# Side-chain substitutions in a nanobody against a treble clef zinc finger protein

The target is a bacterial treble clef zinc finger domain-containing protein, possibly represented here by a single domain.

Target sequence: MSTPIEEMQQLARERGGLCLSDLYINSKSKLWWQCAKGHQWQATPFSVKIRKSWCPVCANNVPHGIEKMQSLAKVKGGKCISREYINSKTTLRWQCKNGHRFQATADSVVQGSWCPKCK

Starting nanobody (VHH) sequence: EVQLVESGGGLVKPGGSLRLSCAASGFTVSLAVLSWFRQAPGKEREFVSAIRRSGNTYYADSVKGRFTISRDNAKNSLYLQMNSLRAEDTAVYYCAALILTGSSSEHPGLGVWGQGTLVTVSS

Structure prediction before any mutation:
Amino acid sequence: MSTPIEEMQQLARERGGLCLSDLYINSKSKLWWQCAKGHQWQATPFSVKIRKSWCPVCANNVPHGIEKMQSLAKVKGGKCISREYINSKTTLRWQCKNGHRFQATADSVVQGSWCPKCK
Amino acid sequence: EVQLVESGGGLVKPGGSLRLSCAASGFTVSLAVLSWFRQAPGKEREFVSAIRRSGNTYYADSVKGRFTISRDNAKNSLYLQMNSLRAEDTAVYYCAALILTGSSSEHPGLGVWGQGTLVTVSS
């Protein structure tokens, strides 16, 4: 049988991440976690194991406006064509490096979606 | 000032090897959980490898058996030995640390990231 801290470490690995803490106190004492993208946060074992929570940044990443979206597109080799941004659920227009244009919410692009025609 | 600086990236042919270094300053690497991440053009940053304060190591499935993470406490540095390199390993590689003061999870941690080093695997 694994110890409680080993159980938390394994649970994080199953989520593609790591439990960075070495000491488990109880289900309500926060541990440090890291996701597959490198975000680090504190959460209780109860929240992660029972409530099945994970990286709050990946789940609730709200871009800081149209300039942030343009920068995100540039990292992917394309651009954000839209000039208006309201929130992370706003459907924006994007263009990939091959010139394909498509629509996607800011949230979905932050989560890793990109050009459907280049696949 | 707490800082991580990567080095050792470059151009290498498929099947080749590189060794990345990450020099830490302002903290002792034995107090941190240390990780390598990478980000290829057009992709999300992804986990590569980690070494815990205990010395236990972890690897992404895509690099297991080819990459080796190590820590040199005397040189205050983290390393990633990359063997059998493939085109899909092309990325900017980042080292990262979560600095913990002792073993308590209830004390503040400090996260630190390097600026990255480019590895290009191409014929």

Residues are numbered sequentially along each chain, not by an antibody scheme. Every structure, and every gain, loss or tie described here, is a computed estimate rather than a measurement.

The target site spans helical residues Gln9 and Arg13, a loop carrying Leu18, Leu20 and Asp22, and the strands and turn from Leu31 to Gln42. The nanobody's CDR2 meets the helix and loop, CDR1 reaches Leu20 and Gln34, and CDR3 lies over Trp32. Its framework also takes part, around target Ala36, Lys37 and Gly38.

Each design is made from, and compared with, the best sequence so far, called the parent sequence.

## 1. S35Q and R53N

In the starting nanobody, Ser35 of CDR1 hydrogen-bonds to target Gln34, and Arg53 of CDR2 forms a salt bridge with target Asp22. The design scores below the parent sequence and is set aside.

Gln35 keeps the hydrogen bond, but Asn53 hardly reaches Asp22. The binder shifts: its Pro108 meets target Trp32, while Val33 leaves target Leu20 and Phe37 leaves target Gln34 and Lys37. Either the missing charge or the longer side chain at 35 could be responsible.

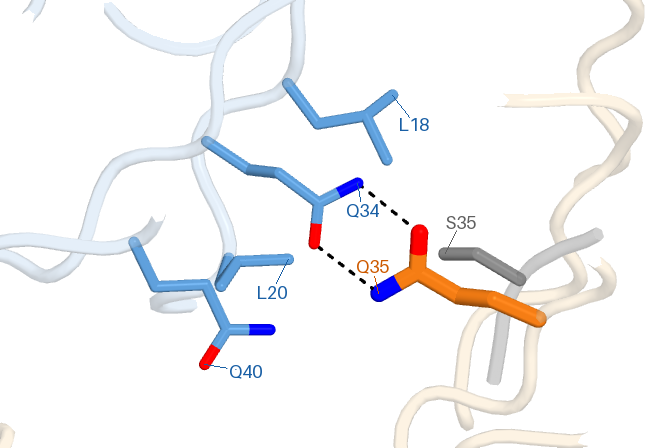
S35Q is shown with the old side chain in gray, the new one in orange, and target Leu18, Leu20, Gln34 and Gln40 in blue. These views use one predicted model apiece and draw its polar contacts as dashes; the text goes by what most predictions agree on, which may be fewer bonds.

## 2. S103F and E106D

Both positions lie in CDR3, where Ser103 grazes target Leu23 and Glu106 has no consistent partner. The design ranks about level with the parent sequence, which is retained.

Phe103 now rests against Leu23, and Asp106 just reaches target Lys30. An added hydrophobic contact does not necessarily bring a net gain.

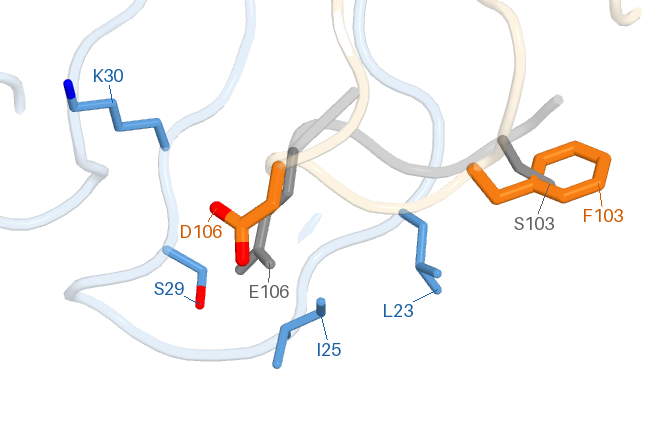
S103F and E106D appear with target Leu23, Ile25, Ser29 and Lys30.

## 3. A97Q and S103F

S103F is now paired with a substitution at Ala97, also in CDR3. Ala97 brushes target Gln40, as Ser103 does target Leu23. This pair is predicted to impair binding severely and is dropped.

The binder cannot be placed reliably on the target. Since Phe103 is tolerated in design 2, suspicion falls on Gln97, which may not fit where alanine does.

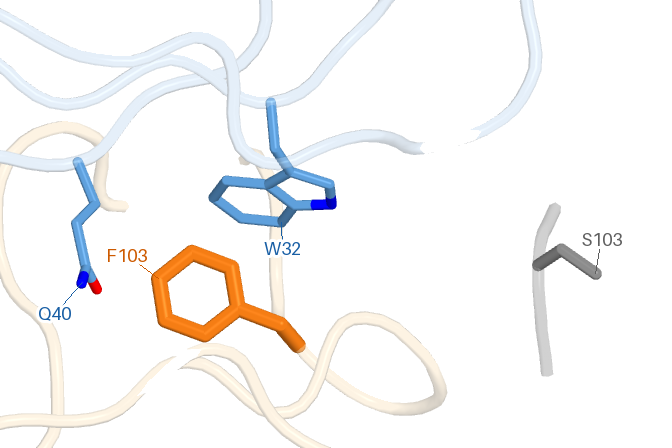
The S103F variant is overlaid on the parent's pose, with target Trp32 and Gln40 drawn.

## 4. Y58K and G111P

Tyr58 of CDR2 lies against target Arg13 and Leu18, while Gly111 of CDR3 makes slight contact with target Gln40. The design ranks far lower, and neither substitution is kept.

Its pose is too uncertain to assign contacts. Lysine would replace an aromatic surface with a positive charge near Arg13, and proline would restrict a flexible backbone; either might explain the loss.

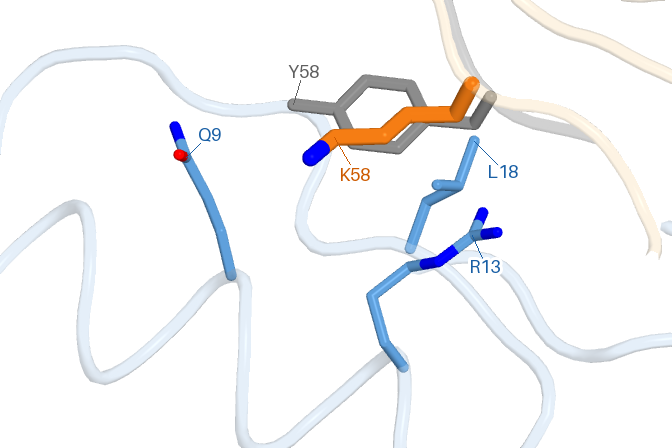
Y58K is shown beside target Gln9, Arg13 and Leu18.

## 5. E106P and G109Y

Within CDR3, Glu106 has no stable target contact and Gly109 only skims target Trp32. Replacing both puts the design far below the parent sequence, which stays.

No dependable binding geometry emerges. Proline limits backbone angles and tyrosine needs much more room than glycine, so either could distort the loop.

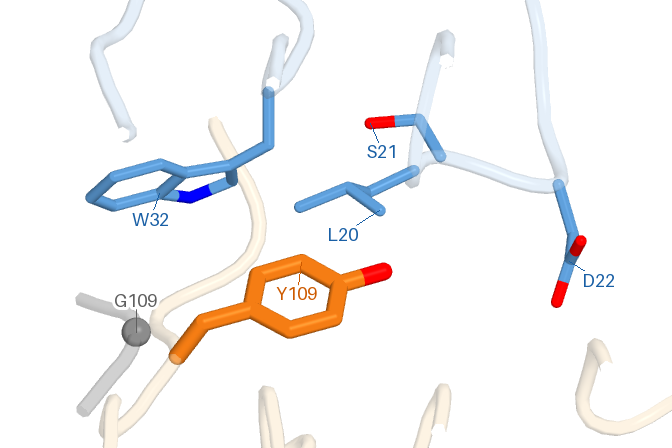
G109Y appears with target Leu20, Ser21, Asp22 and Trp32.

## 6. V33I

Val33 of CDR1 sits against target Leu20, and isoleucine extends it by one carbon. The substitution is predicted to impair binding and is not adopted.

The modelled complex is uncertain, so contacts offer no explanation. One possibility is that valine already fills the space beside Leu20.

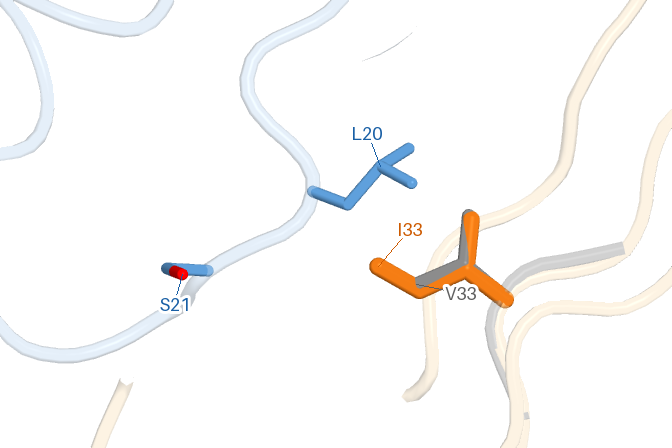
V33I is superimposed on the parent's pose, next to target Leu20 and Ser21.

## 7. S105P and H107S

In CDR3, Ser105 hydrogen-bonds to the backbone of target Lys30 and, through its own backbone, to target Gln42. His107 lightly contacts target Trp32 and Gln42. The design scores above the parent sequence and replaces it.

Pro105 nestles against target Leu23, Ile25 and Leu31, and the Ser107 backbone hydrogen-bonds to Trp32 and Gln42. Between them, the unchanged Glu106 now lies against target Ser29 and Lys30 and bonds to the Lys30 backbone. Binder Arg52 loses its contacts with target Leu20. Proline's rigid, nonpolar ring plausibly suits the hydrophobic patch while the smaller serine lets the loop settle, but the credit belongs to the pair.

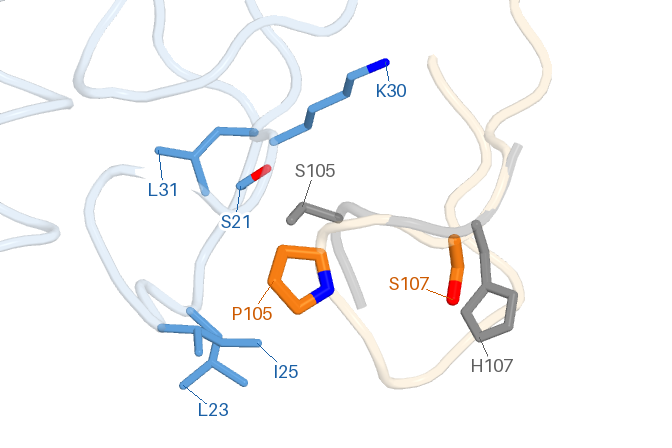
S105P and H107S are shown with target Ser21, Leu23, Ile25, Lys30 and Leu31.

## 8. G109M

Gly109, the CDR3 residue at the edge of target Trp32, is now changed alone. Methionine ranks far lower, so glycine stays.

The binder has no trustworthy placement, as with tyrosine here in design 5. This position probably has little room for a large side chain, or depends on glycine's backbone freedom.

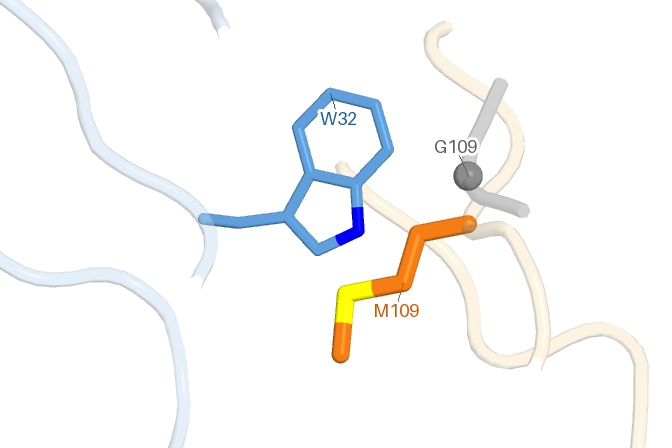
G109M is drawn beside target Trp32.

## 9. L98F

Leu98 of CDR3 contacts target Leu20, Trp32 and Gln40. Phenylalanine is predicted to improve binding and joins the parent sequence.

Phe98 has the same partners, although packing is lost between binder Phe47 and target Leu18, and between binder Leu100 and Trp32. The broad aromatic ring may fill the hydrophobic space by Leu20 and Trp32 well enough to outweigh those losses.

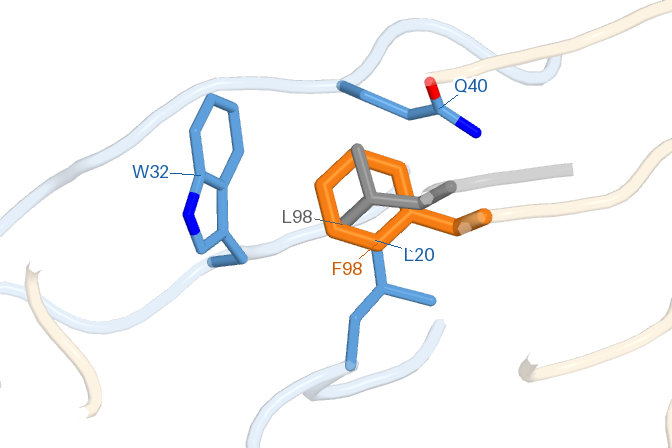
L98F appears among target Leu20, Trp32 and Gln40.

## 10. S35F

Ser35 of CDR1 offers its hydroxyl to target Gln34. With phenylalanine there, the design scores far below the parent sequence and is discarded.

Phe35 presses against target Leu18, Leu20 and Gln34, but the hydrogen bond is gone. Despite the nearby leucines, the position seems to suit a small polar group; a ring may crowd the interface and leave the Gln34 amide unpaired.

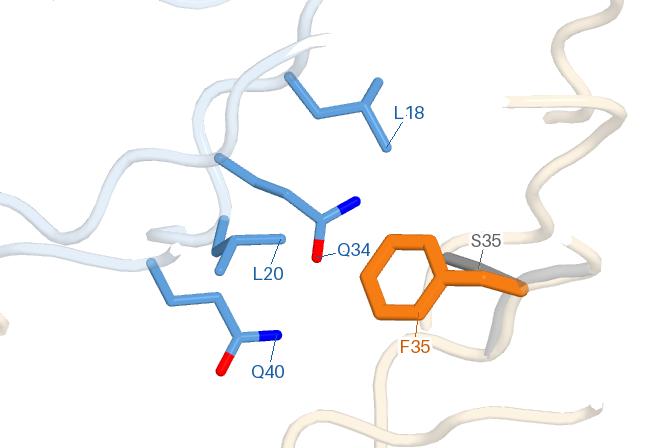
S35F is shown with the earlier binder overlaid on the new pose, near target Leu18, Leu20, Gln34 and Gln40.

## 11. S35Y and R53L

These substitutions replace binder Ser35, which bonds to target Gln34, and binder Arg53, which pairs with target Asp22. Predicted binding is greatly impaired, leaving the parent sequence unchanged.

No reliable pose is found. Leucine cannot form a salt bridge, and design 10 suggests that an aromatic ring at 35 could be costly by itself.

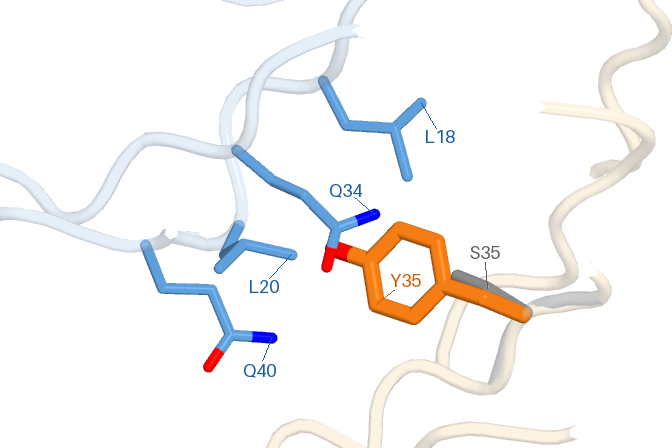
S35Y is placed on the parent's pose, with target Leu18, Leu20, Gln34 and Gln40.

## 12. R52N and G109D

Arg52 of CDR2 rests on target Gln9, hydrogen-bonds to the backbones of Cys19 and Ser21, and forms a salt bridge with Asp22. Gly109 of CDR3 grazes target Trp32. The design ranks lower and is not carried forward.

Asn52 retains only a faint contact with Gln9, whereas Asp109 packs against Trp32 and hydrogen-bonds to it. Binder Phe47 regains target Leu18, but Pro105 leaves target Leu23, and Glu106 loses target Ser29 and its bond to the Lys30 backbone. Losing arginine's reach and charge is a likely cost, though Asp109 may also disturb CDR3.

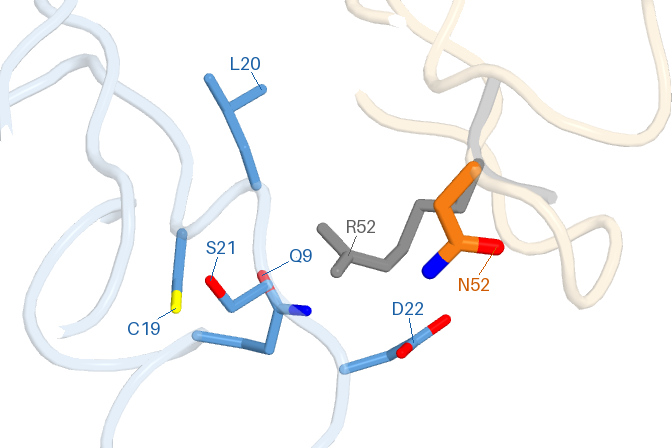
R52N is shown with target Gln9, Cys19, Leu20, Ser21 and Asp22.

## 13. V33Y

Val33 of CDR1 makes a nonpolar contact with target Leu20. The tyrosine design scores below the parent sequence, so valine remains.

Tyr33 keeps that contact and adds hydrogen bonds to the backbones of target Leu20 and Asp22 and to the Asp22 side chain. These additions do not explain the result. Taken with V33I, it suggests that extra bulk is poorly accommodated here.

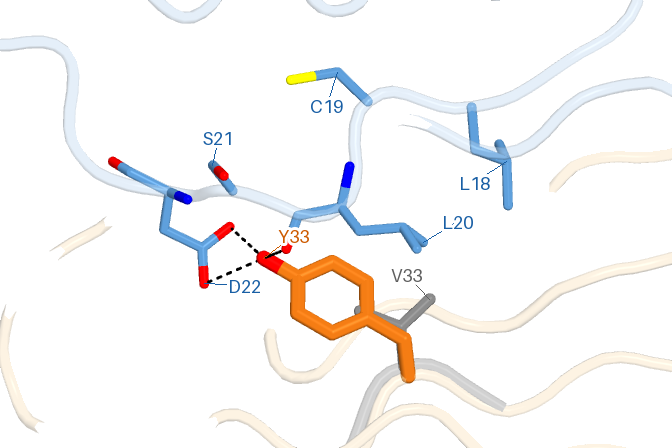
V33Y appears alongside the target loop from Leu18 to Asp22.

## 14. Y59F and T101L

Tyr59 of CDR2 hydrogen-bonds through its backbone to target Arg13, and Thr101 of CDR3 has no persistent target contact. The design ranks higher and becomes the parent sequence.

Phe59 preserves the backbone bond, Leu101 still lacks a steady partner, and binder Phe98 loses contact with target Gln40. The contacts do not account for the gain, which might arise within the nanobody from either substitution.

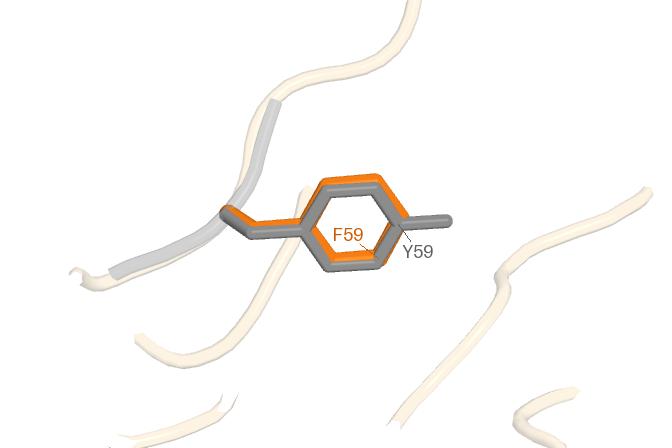
Y59F is shown with no target residue near enough to draw.

## 15. P105W and E106S

In CDR3, Pro105 now lies against target Leu23 and Ile25. Glu106 contacts target Ser29 and Lys30, bonds to the Lys30 backbone, and uses its own backbone to bond to target Gln42. The design falls far below the parent sequence and is rejected.

Trp105 touches Ile25 and Ser29 but not Leu23, and Ser106 has no lasting contact. Binder Phe98 regains target Gln40. The bulky indole may displace the loop, or serine may be too short to replace glutamate.

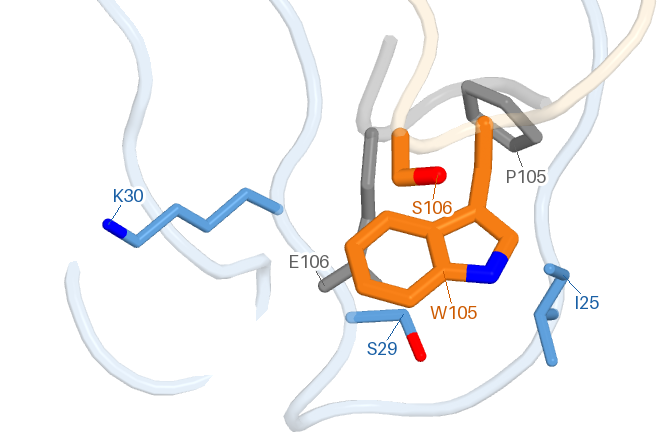
P105W and E106S are shown with the earlier binder overlaid on the new pose, by target Ile25, Ser29 and Lys30.

## 16. F59S and P105G

The backbone of Phe59 in CDR2 bonds to target Arg13, while Pro105 in CDR3 covers target Leu23 and Ile25. Together the substitutions are predicted to impair binding, and neither is retained.

Ser59 loses the Arg13 bond. Gly105 gives up the hydrophobic packing for backbone hydrogen bonds to target Lys30, Trp32 and Gln42. Binder Glu106 loses its bond to Gln42, and Phe98 again meets target Gln40. The new bonds may not repay the loss of proline's packing and rigidity, although Ser59 could share the blame.

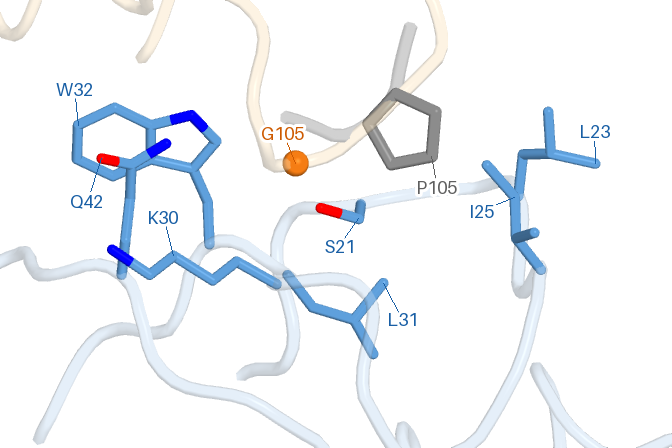
P105G appears with target residues including Leu23, Ile25, Lys30, Trp32 and Gln42.

## 17. S107N

Ser107 of CDR3 hydrogen-bonds through its backbone to target Trp32. Asparagine ranks lower, and the parent sequence stands.

The backbone bond persists, while binder Phe98 picks up target Gln40 and Pro105 picks up target Leu31. Nothing in these contacts explains the decline; a small residue may simply fit the loop better.

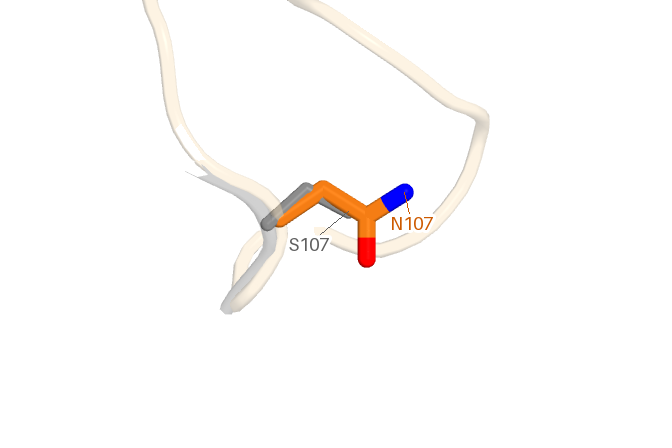
S107N is shown without target residues, as none lies close enough.

## What the target wants from a binder

The best design overall is design 14, which carries Y59F, L98F, T101L, S105P and S107 from H107S, and ranks far above the starting nanobody.

Final sequence: EVQLVESGGGLVKPGGSLRLSCAASGFTVSLAVLSWFRQAPGKEREFVSAIRRSGNTYFADSVKGRFTISRDNAKNSLYLQMNSLRAEDTAVYYCAAFILLGSSPESPGLGVWGQGTLVTVSS

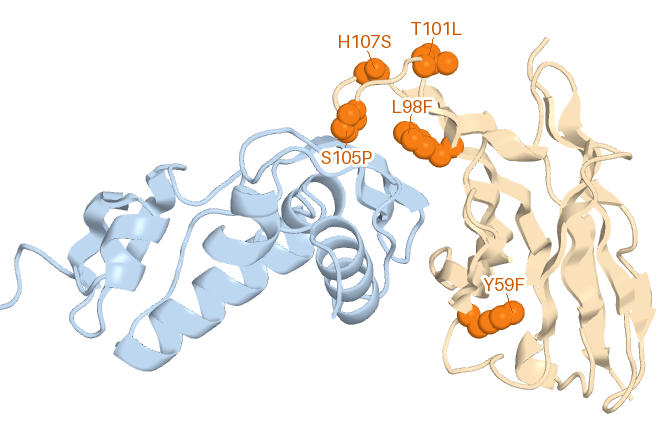
The final complex has the target in pale blue, the binder in pale orange, and side chains that differ from the start as orange spheres.

The confidently predicted interface combines hydrophobic packing with polar anchors. The predictions favor an aromatic binder Phe98 against target Leu20 and Trp32, a compact Val33 beside Leu20, and a small, polar Ser35 for target Gln34. In CDR2 they favor keeping positive Arg52 and Arg53 at target Asp22, and Tyr58 against target Arg13 and Leu18, though this evidence comes from paired substitutions. Framework residues Phe37, Glu44, Arg45, Phe47 and Trp113 hold the target turn around Lys37, but their preferences are untested.

In CDR3, the favored combination places Pro105 on target Leu23 and Ile25, Glu106 along target Ser29 and Lys30, and a small Ser107 with its backbone bonded to target Trp32. Binder Phe59 and Leu101 are favored as a pair, for unclear reasons.

The predictions argue against larger side chains at binder positions 33, 35 and 107, and against replacing Gly109. Changes at Ala97 and Gly111 are also suspect, although neither is tested alone. On this target, added contacts often accompany a lower rank, so a substitution is best judged by how it fits the whole interface.